Interviewer: The target is a bacterial O-acetyl-ADP-ribose deacetylase, with this sequence: MLEVRVADITTLEVDAIVNAANRSLLGGGGVDGAIHRAAGPQLLEECRRLGGCETGDAKATGGHALRADHVIHTVGPVWHGGDRDEPEALASCYRRSLEVARELGCRSIAFPAISTGVYGYPSGEAARVAVETVATHGSGIDVIFCCFSEGSAEHHRAALRELGWRERGSAFDPPG

The starting minibinder is: MSAAARRRARKAERRIQRVLRDLQRQLRERGASQRTLREFRALVRIANRPVRGDDDFRDKIDMLMEFADRNGLSNDVFYA

Co-folded model of the target and the binder:
Amino acid sequence: MLEVRVADITTLEVDAIVNAANRSLLGGGGVDGAIHRAAGPQLLEECRRLGGCETGDAKATGGHALRADHVIHTVGPVWHGGDRDEPEALASCYRRSLEVARELGCRSIAFPAISTGVYGYPSGEAARVAVETVATHGSGIDVIFCCFSEGSAEHHRAALRELGWRERGSAFDPPG
Amino acid sequence: MSAAARRRARKAERRIQRVLRDLQRQLRERGASQRTLREFRALVRIANRPVRGDDDFRDKIDMLMEFADRNGLSNDVFYA
């Protein structure tokens, strides 16, 4: 099952939430900062032990004080026009996060938008990569695209409709 | 640094300038304290150094986003 929601990802009761992190994994502002604040200081302690994360990869920690059981930290590309493997790196963020979620036994996962905004990835193109990757690799896991705004959410809904997914409230059913 | 890498760095620098202008506007509108303005000016000096790759760009953005969070400023510019 796929859903698109406008929500605060730190409040979601799912098995894993994905953090849009930097390569150090040592926190930042925005969604990364919100996750660290909600999880409490033990999240940072665990992140230090991971030793960083490469662009396009994902690594897990516990959820600590979050409602989610796990945080899956992934590092999105900075957009430079699309000819430096940014689409492949972004797809890898979603694929690796789903792989890590399966290894943890997760049945549900929530993704924020990755690489959009100041990192520069055009929102519609990023949503298409996200939706296509999850449609290919997300079988057996309930996925929420957790967007900060209705504009971001509509990019994801449009991408799902382009792939033939059928909207049913906040949820989408696969083609056929 | 190659010409292509310099061009990419300049694009990143323009994104940083958009963030700086928005934060300055917000600080002015709220009448931020002199201590906060001095802190911001120090961050501006760091942010205005040439961008030396994606990690440097990310570090500058994280620094500015953390400043915005600490001071209760809107983060919308980082997501637009």

Designer: Every structure and outcome here comes from computed predictions rather than measurements.

Interviewer: The first candidate is Asp55→Gln, in the binder's third helix. The aspartate lies against the target's Arg23 and forms a salt bridge with it. Is the substitution predicted to help or hurt?

Designer: It hurts, so the starting design remains our baseline. Glutamine still touches Arg23 but has no charge to pair with it, which is the likely cost. The binder's Arg15 also loses contact with the target's Val118.

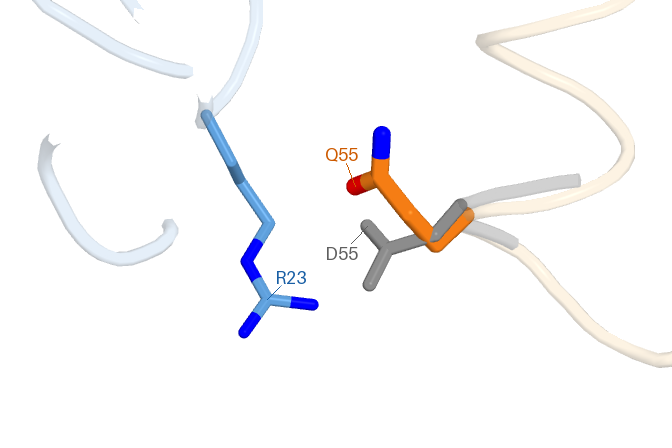
Asp55→Gln beside Arg23, with the old side chain in gray, the new one in orange and the target residue in blue. Only one of the repeated predictions is pictured each time, with dashes for its possible hydrogen bonds; the discussion ignores those that don't recur across predictions.

Interviewer: Phe78, in a binder loop, rests on the target's Val118, and their backbones share a hydrogen bond. Should we expect the target to be bound less tightly after Phe78→Asn?

Designer: Yes, far less tightly, and the binder can no longer be placed reliably. Asparagine has the same backbone groups, so I infer that the large ring helps hold them in position.

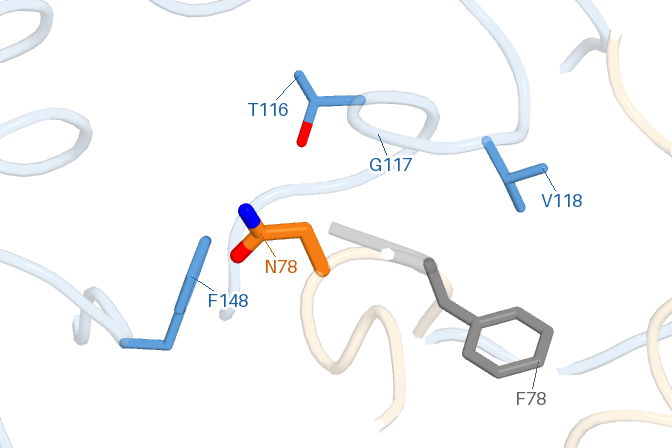
Phe78→Asn, laid onto the earlier design's pose, with target residues Thr116, Gly117, Val118 and Phe148.

Interviewer: Arg15, in the binder's first helix, hydrogen-bonds to the target backbone at Trp79 and Tyr119 and touches Val118. True or false: Arg15→Phe would cost some predicted binding.

Designer: True, a great deal is lost, and no dependable binding arrangement emerges. Phenylalanine's side chain cannot donate hydrogen bonds, so it probably leaves that stretch of target backbone without a partner.

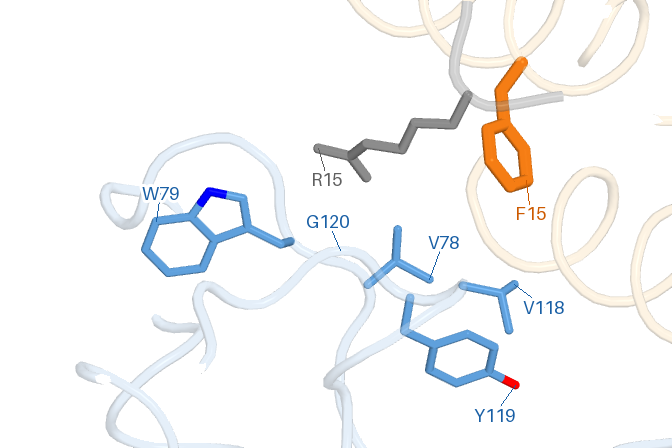
Arg15→Phe with target residues Val78, Trp79, Val118, Tyr119 and Gly120.

Interviewer: The binder's Asp54, in the third helix, sits against the target's Val78 and His80 and hydrogen-bonds to the histidine. Does Asp54→Ser help or hurt in the prediction?

Designer: It hurts badly, leaving the binder's position uncertain. Serine can form hydrogen bonds, but it is shorter and uncharged, and may be unable to engage His80 as aspartate does.

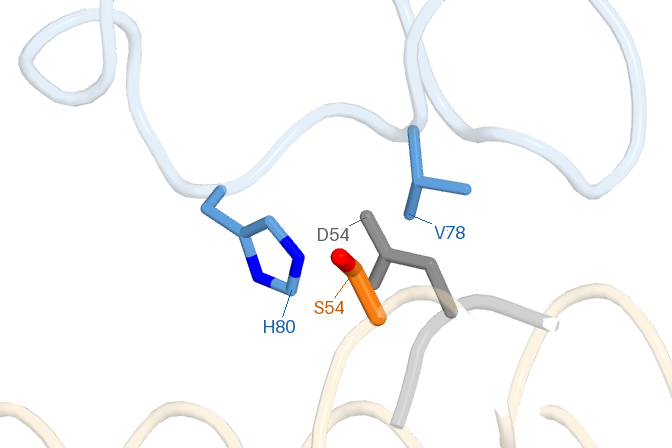
Asp54→Ser with the target's Val78 and His80.

Interviewer: Tyr79, in the binder's terminal loop, hydrogen-bonds to the backbone of the target's Val31 and leans on its Phe148. Will modelled binding be looser after Tyr79→Ala?

Designer: Yes, looser. Alanine still contacts Phe148, but the bond to Val31 is gone. That suggests tyrosine's reach and hydroxyl group supply something a small nonpolar contact cannot.

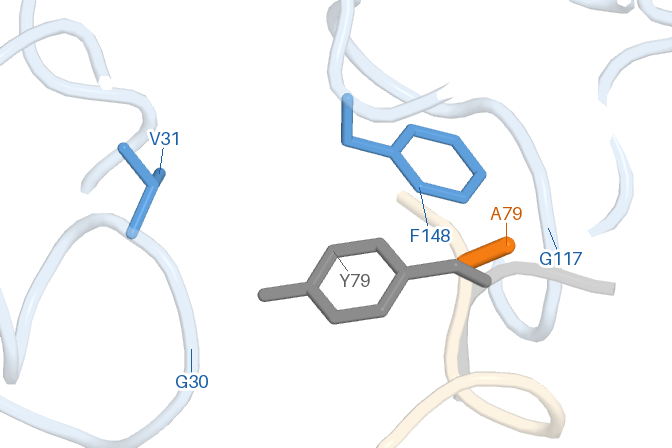
Tyr79→Ala with target residues Gly30, Val31, Gly117 and Phe148.

Interviewer: The binder's loop residue Asn75 only grazes the target's Gly30. True or false: Asn75→Gln would weaken predicted binding.

Designer: False; binding is about the same, and the baseline keeps asparagine. The longer amide makes equally little contact, which may explain the tolerance. A hydrogen bond from the binder's Asp69 to the Gly30 backbone disappears without evident cost.

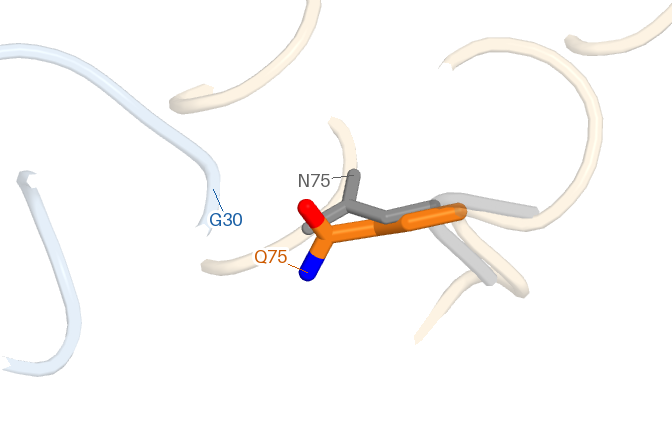
Asn75→Gln near the target's Gly30.

Interviewer: Back to the binder's Phe78, with its packing and backbone bond to the target's Val118. Is Phe78→Arg expected to help or hurt?

Designer: It hurts severely, and the complex is too uncertain to assign new contacts. Arginine is large but flexible and charged. Together with the asparagine result, this suggests that polar side chains suit the spot poorly, whether short or long.

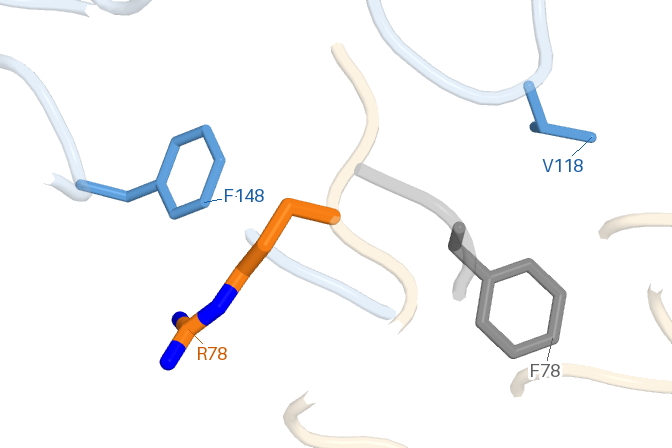
Phe78→Arg, laid onto the earlier design's pose, with the target's Val118 and Phe148.

Interviewer: Asp55→Trp replaces the binder's salt-bridge partner for the target's Arg23 with a large aromatic group. Is the target predicted to be held less tightly?

Designer: Yes, much less tightly, with no trustworthy placement of the binder. Tryptophan removes the charge, as glutamine does, and its bulk may be an additional burden.

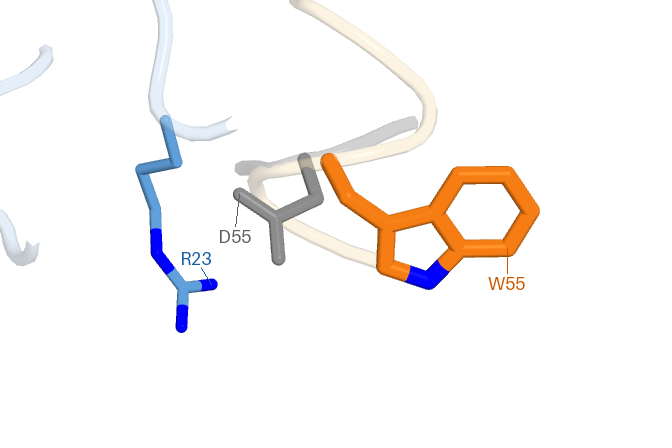
Asp55→Trp, laid onto the earlier design's pose, beside the target's Arg23.

Interviewer: Glu66, in the binder's third helix, lies against the target's Gly28. True or false: Glu66→Gln would cost the binder some computed affinity.

Designer: False; it gains, and this candidate becomes the baseline. Glutamine touches the same glycine, so the contacts don't explain the gain. Possibly a neutral amide is easier to bring against this glycine-rich loop than a charge with no partner.

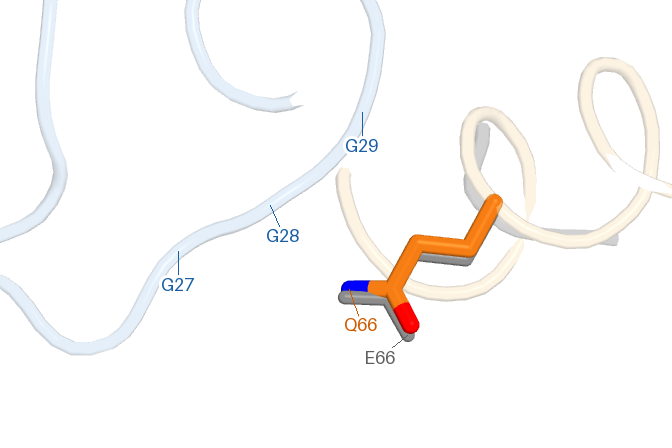
Glu66→Gln with target residues Gly27, Gly28 and Gly29.

Interviewer: Ala12, in the binder's first helix, makes no consistent contact with the target. Does Ala12→Leu help or hurt predicted binding?

Designer: It helps, so Leu12 joins Gln66 in the baseline. Leucine reaches the target's Val78 and His80, which the binder's Asp54 also touches. The larger nonpolar side chain probably fills space that alanine leaves open, extending an existing patch of contact.

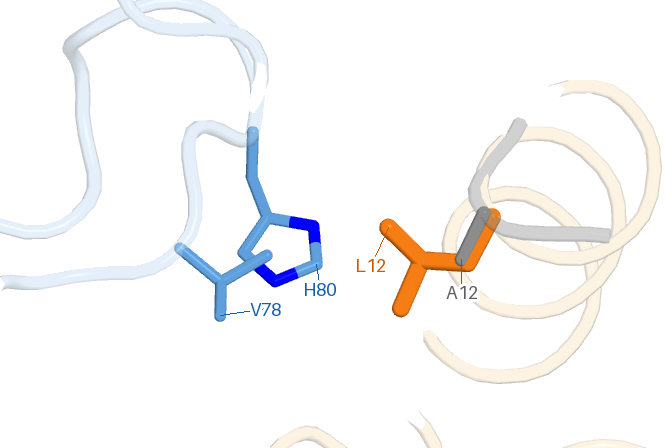
Ala12→Leu with the target's Val78 and His80.

Interviewer: The binder's Tyr79 still bonds to the target's Val31 backbone and contacts Phe148. Will the modelled complex be less tight after Tyr79→Ser?

Designer: Yes, far less tight. Serine gives up both interactions and makes a backbone-to-backbone hydrogen bond with the target's Gly117. Other binder residues change partners too: Leu12 leaves the target's Val78, Arg58 leaves its Asn22, and Asp62 trades packing against Gly28 for Asn22. As with alanine, a small residue seems unable to replace tyrosine as an anchor.

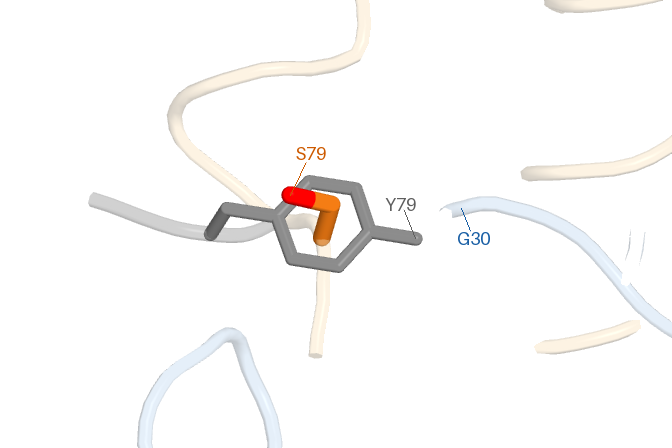
Tyr79→Ser, with the old binder laid onto the new pose, near the target's Gly30.

Interviewer: Arg58, in the binder's third helix, touches the target's Asn22, Val78 and Tyr119, and hydrogen-bonds to Thr55 and the Gly76 backbone. True or false: Arg58→Tyr would reduce predicted binding.

Designer: True, and the loss is large. Tyrosine keeps the contacts with Val78 and Tyr119 but loses Asn22 and both hydrogen bonds. A rigid ring apparently cannot bring a donor to where arginine's flexible chain does.

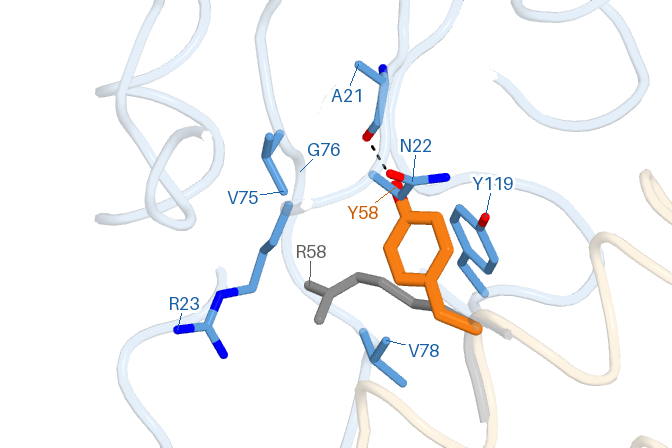
Arg58→Tyr with target residues including Asn22, Gly76, Val78 and Tyr119.

Interviewer: Ala80, at the end of the binder chain, just brushes the target's Gly117. Is Ala80→Glu predicted to help or hurt?

Designer: Neither, so alanine stays. Glutamate also has only marginal contact with Gly117, and its charge probably remains in solvent.

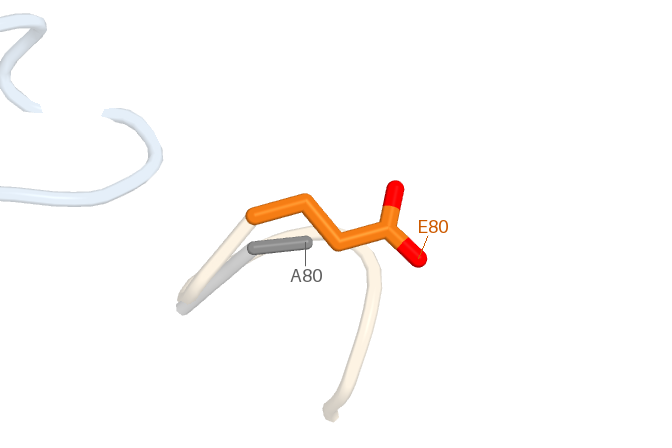
Ala80→Glu, with no target residue close enough to be drawn.

Interviewer: Arg58→Lys alters the binder side chain that bonds to the target's Thr55 and Gly76 and touches Asn22, Val78 and Tyr119. Should we expect weaker binding?

Designer: No, it is about equally tight, and the baseline keeps arginine. Lysine preserves all three packing contacts and the bond to the Gly76 backbone, losing only the one to Thr55. Set beside tyrosine, it suggests that a long, positively charged donor matters here, while the Thr55 bond is dispensable.

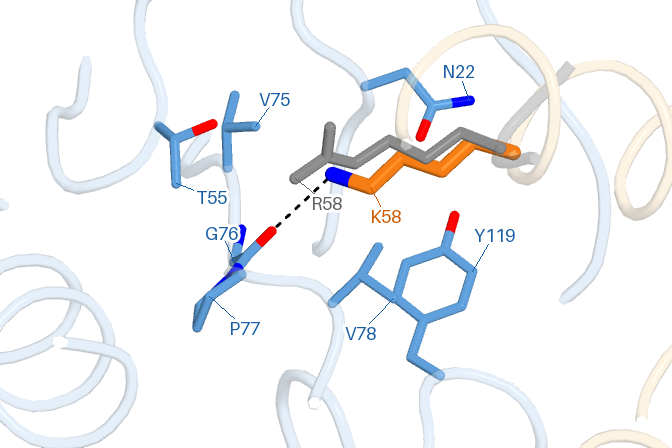
Arg58→Lys with target residues including Asn22, Thr55, Gly76, Val78 and Tyr119.

Interviewer: With Leu12 and Gln66 in place, the binder's Asp55 still pairs with the target's Arg23. True or false: Asp55→Trp would cost this baseline some predicted binding.

Designer: True, binding is lost. Tryptophan makes no lasting contact with the target, so nothing replaces the salt bridge. The drop is less severe than in the starting design, perhaps because the rest of the interface now holds better, though I can't attribute that to either retained substitution alone.

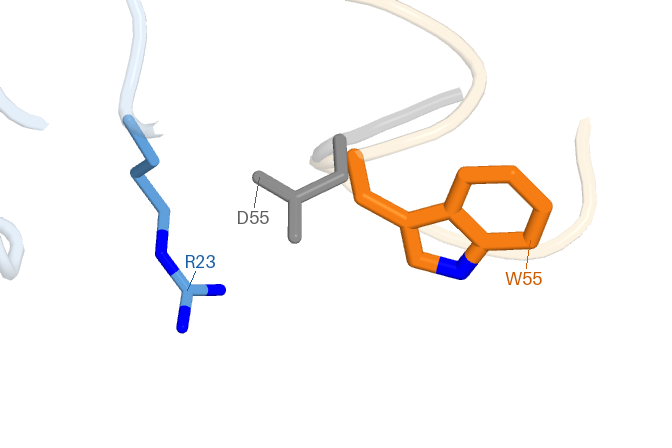
Asp55→Trp beside the target's Arg23.

Interviewer: In this baseline, the binder's Phe78 has one steady contact, its backbone hydrogen bond with the target's Val118. Does Phe78→Leu help or hurt the computed binding?

Designer: It hurts greatly. Leucine rests against Val118, but the backbone bond is lost. The binder's Tyr79 gains contact with the target's Gly30, while its Leu12 and Arg58 lose the target's Val78 and Asn22, respectively. Being nonpolar appears insufficient; the ring's shape may be what seats the loop.

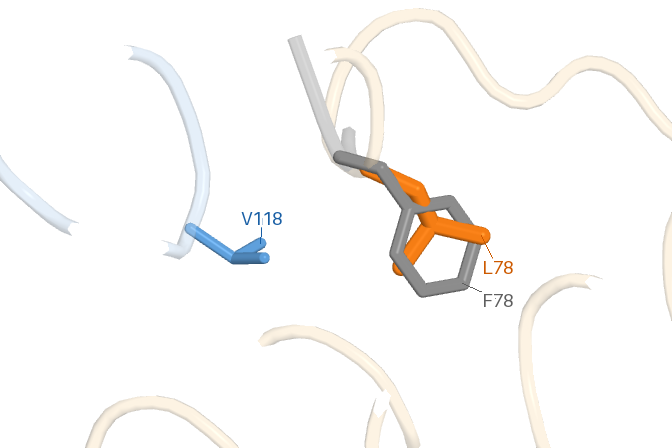
Phe78→Leu beside the target's Val118.

Interviewer: Val51, in a binder loop, has no regular contact with the target. True or false: Val51→Thr would lower predicted affinity.

Designer: False; it is roughly retained, and valine stays. Threonine is similar in size and also finds no steady partner, which probably explains the tolerance. The binder's Leu12 loses contact with the target's Val78 without a clear penalty.

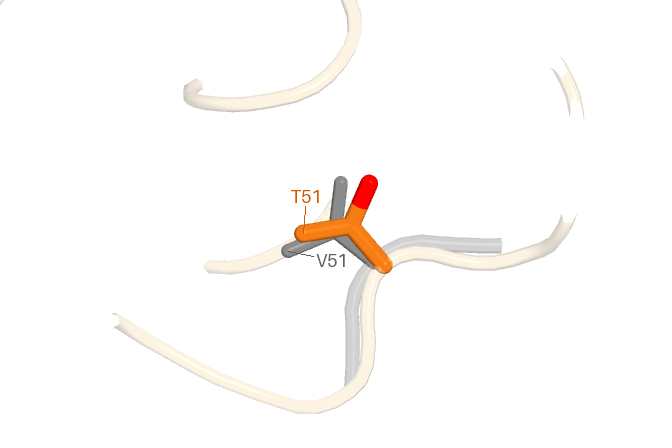
Val51→Thr, with no target residue near enough to be drawn.

Interviewer: Which design comes out best overall?

Designer: The one carrying Ala12→Leu + Glu66→Gln. It is predicted to bind far better than the start, and its interface is modelled with confidence. Its sequence is: MSAAARRRARKLERRIQRVLRDLQRQLRERGASQRTLREFRALVRIANRPVRGDDDFRDKIDMLMQFADRNGLSNDVFYA

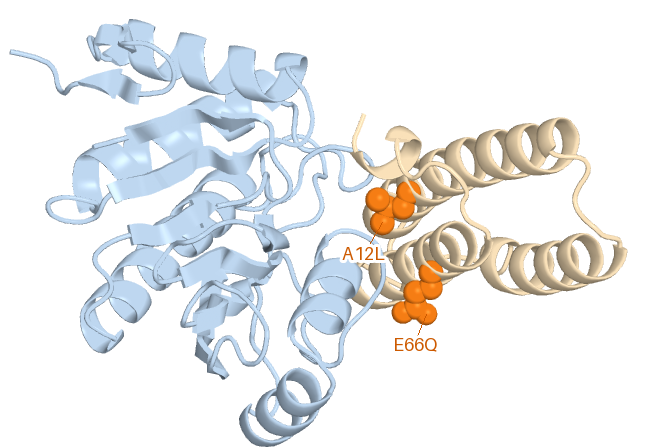
The whole final complex, with the target in pale blue, the binder in pale orange and the side chains from Ala12→Leu + Glu66→Gln as orange spheres.

Interviewer: What does this target want from a binder?

Designer: The predictions favor two aromatic residues in the binder's terminal loop: Phe78, whose backbone pairs with the target's Val118, and Tyr79, which reaches the target's Val31 backbone and Phe148.

On the helices, they favor charged residues with specific partners. The binder's Asp54 meets the target's His80, and Asp55 meets its Arg23. The binder's Arg15 bonds to the target backbone at Trp79 and Tyr119, and arginine or lysine at position 58 does so at Gly76. They also favor leucine over alanine at binder position 12, against the target's Val78 and His80, and neutral glutamine over glutamate at 66, facing the glycine-rich loop.

Binder positions 51, 75 and 80 tolerate the substitutions discussed but gain nothing from them. The predictions argue against shrinking Tyr79, removing the charge at 54 or 55, putting aromatic rings in place of Arg15 or Arg58, and replacing Phe78 with a polar residue or even leucine.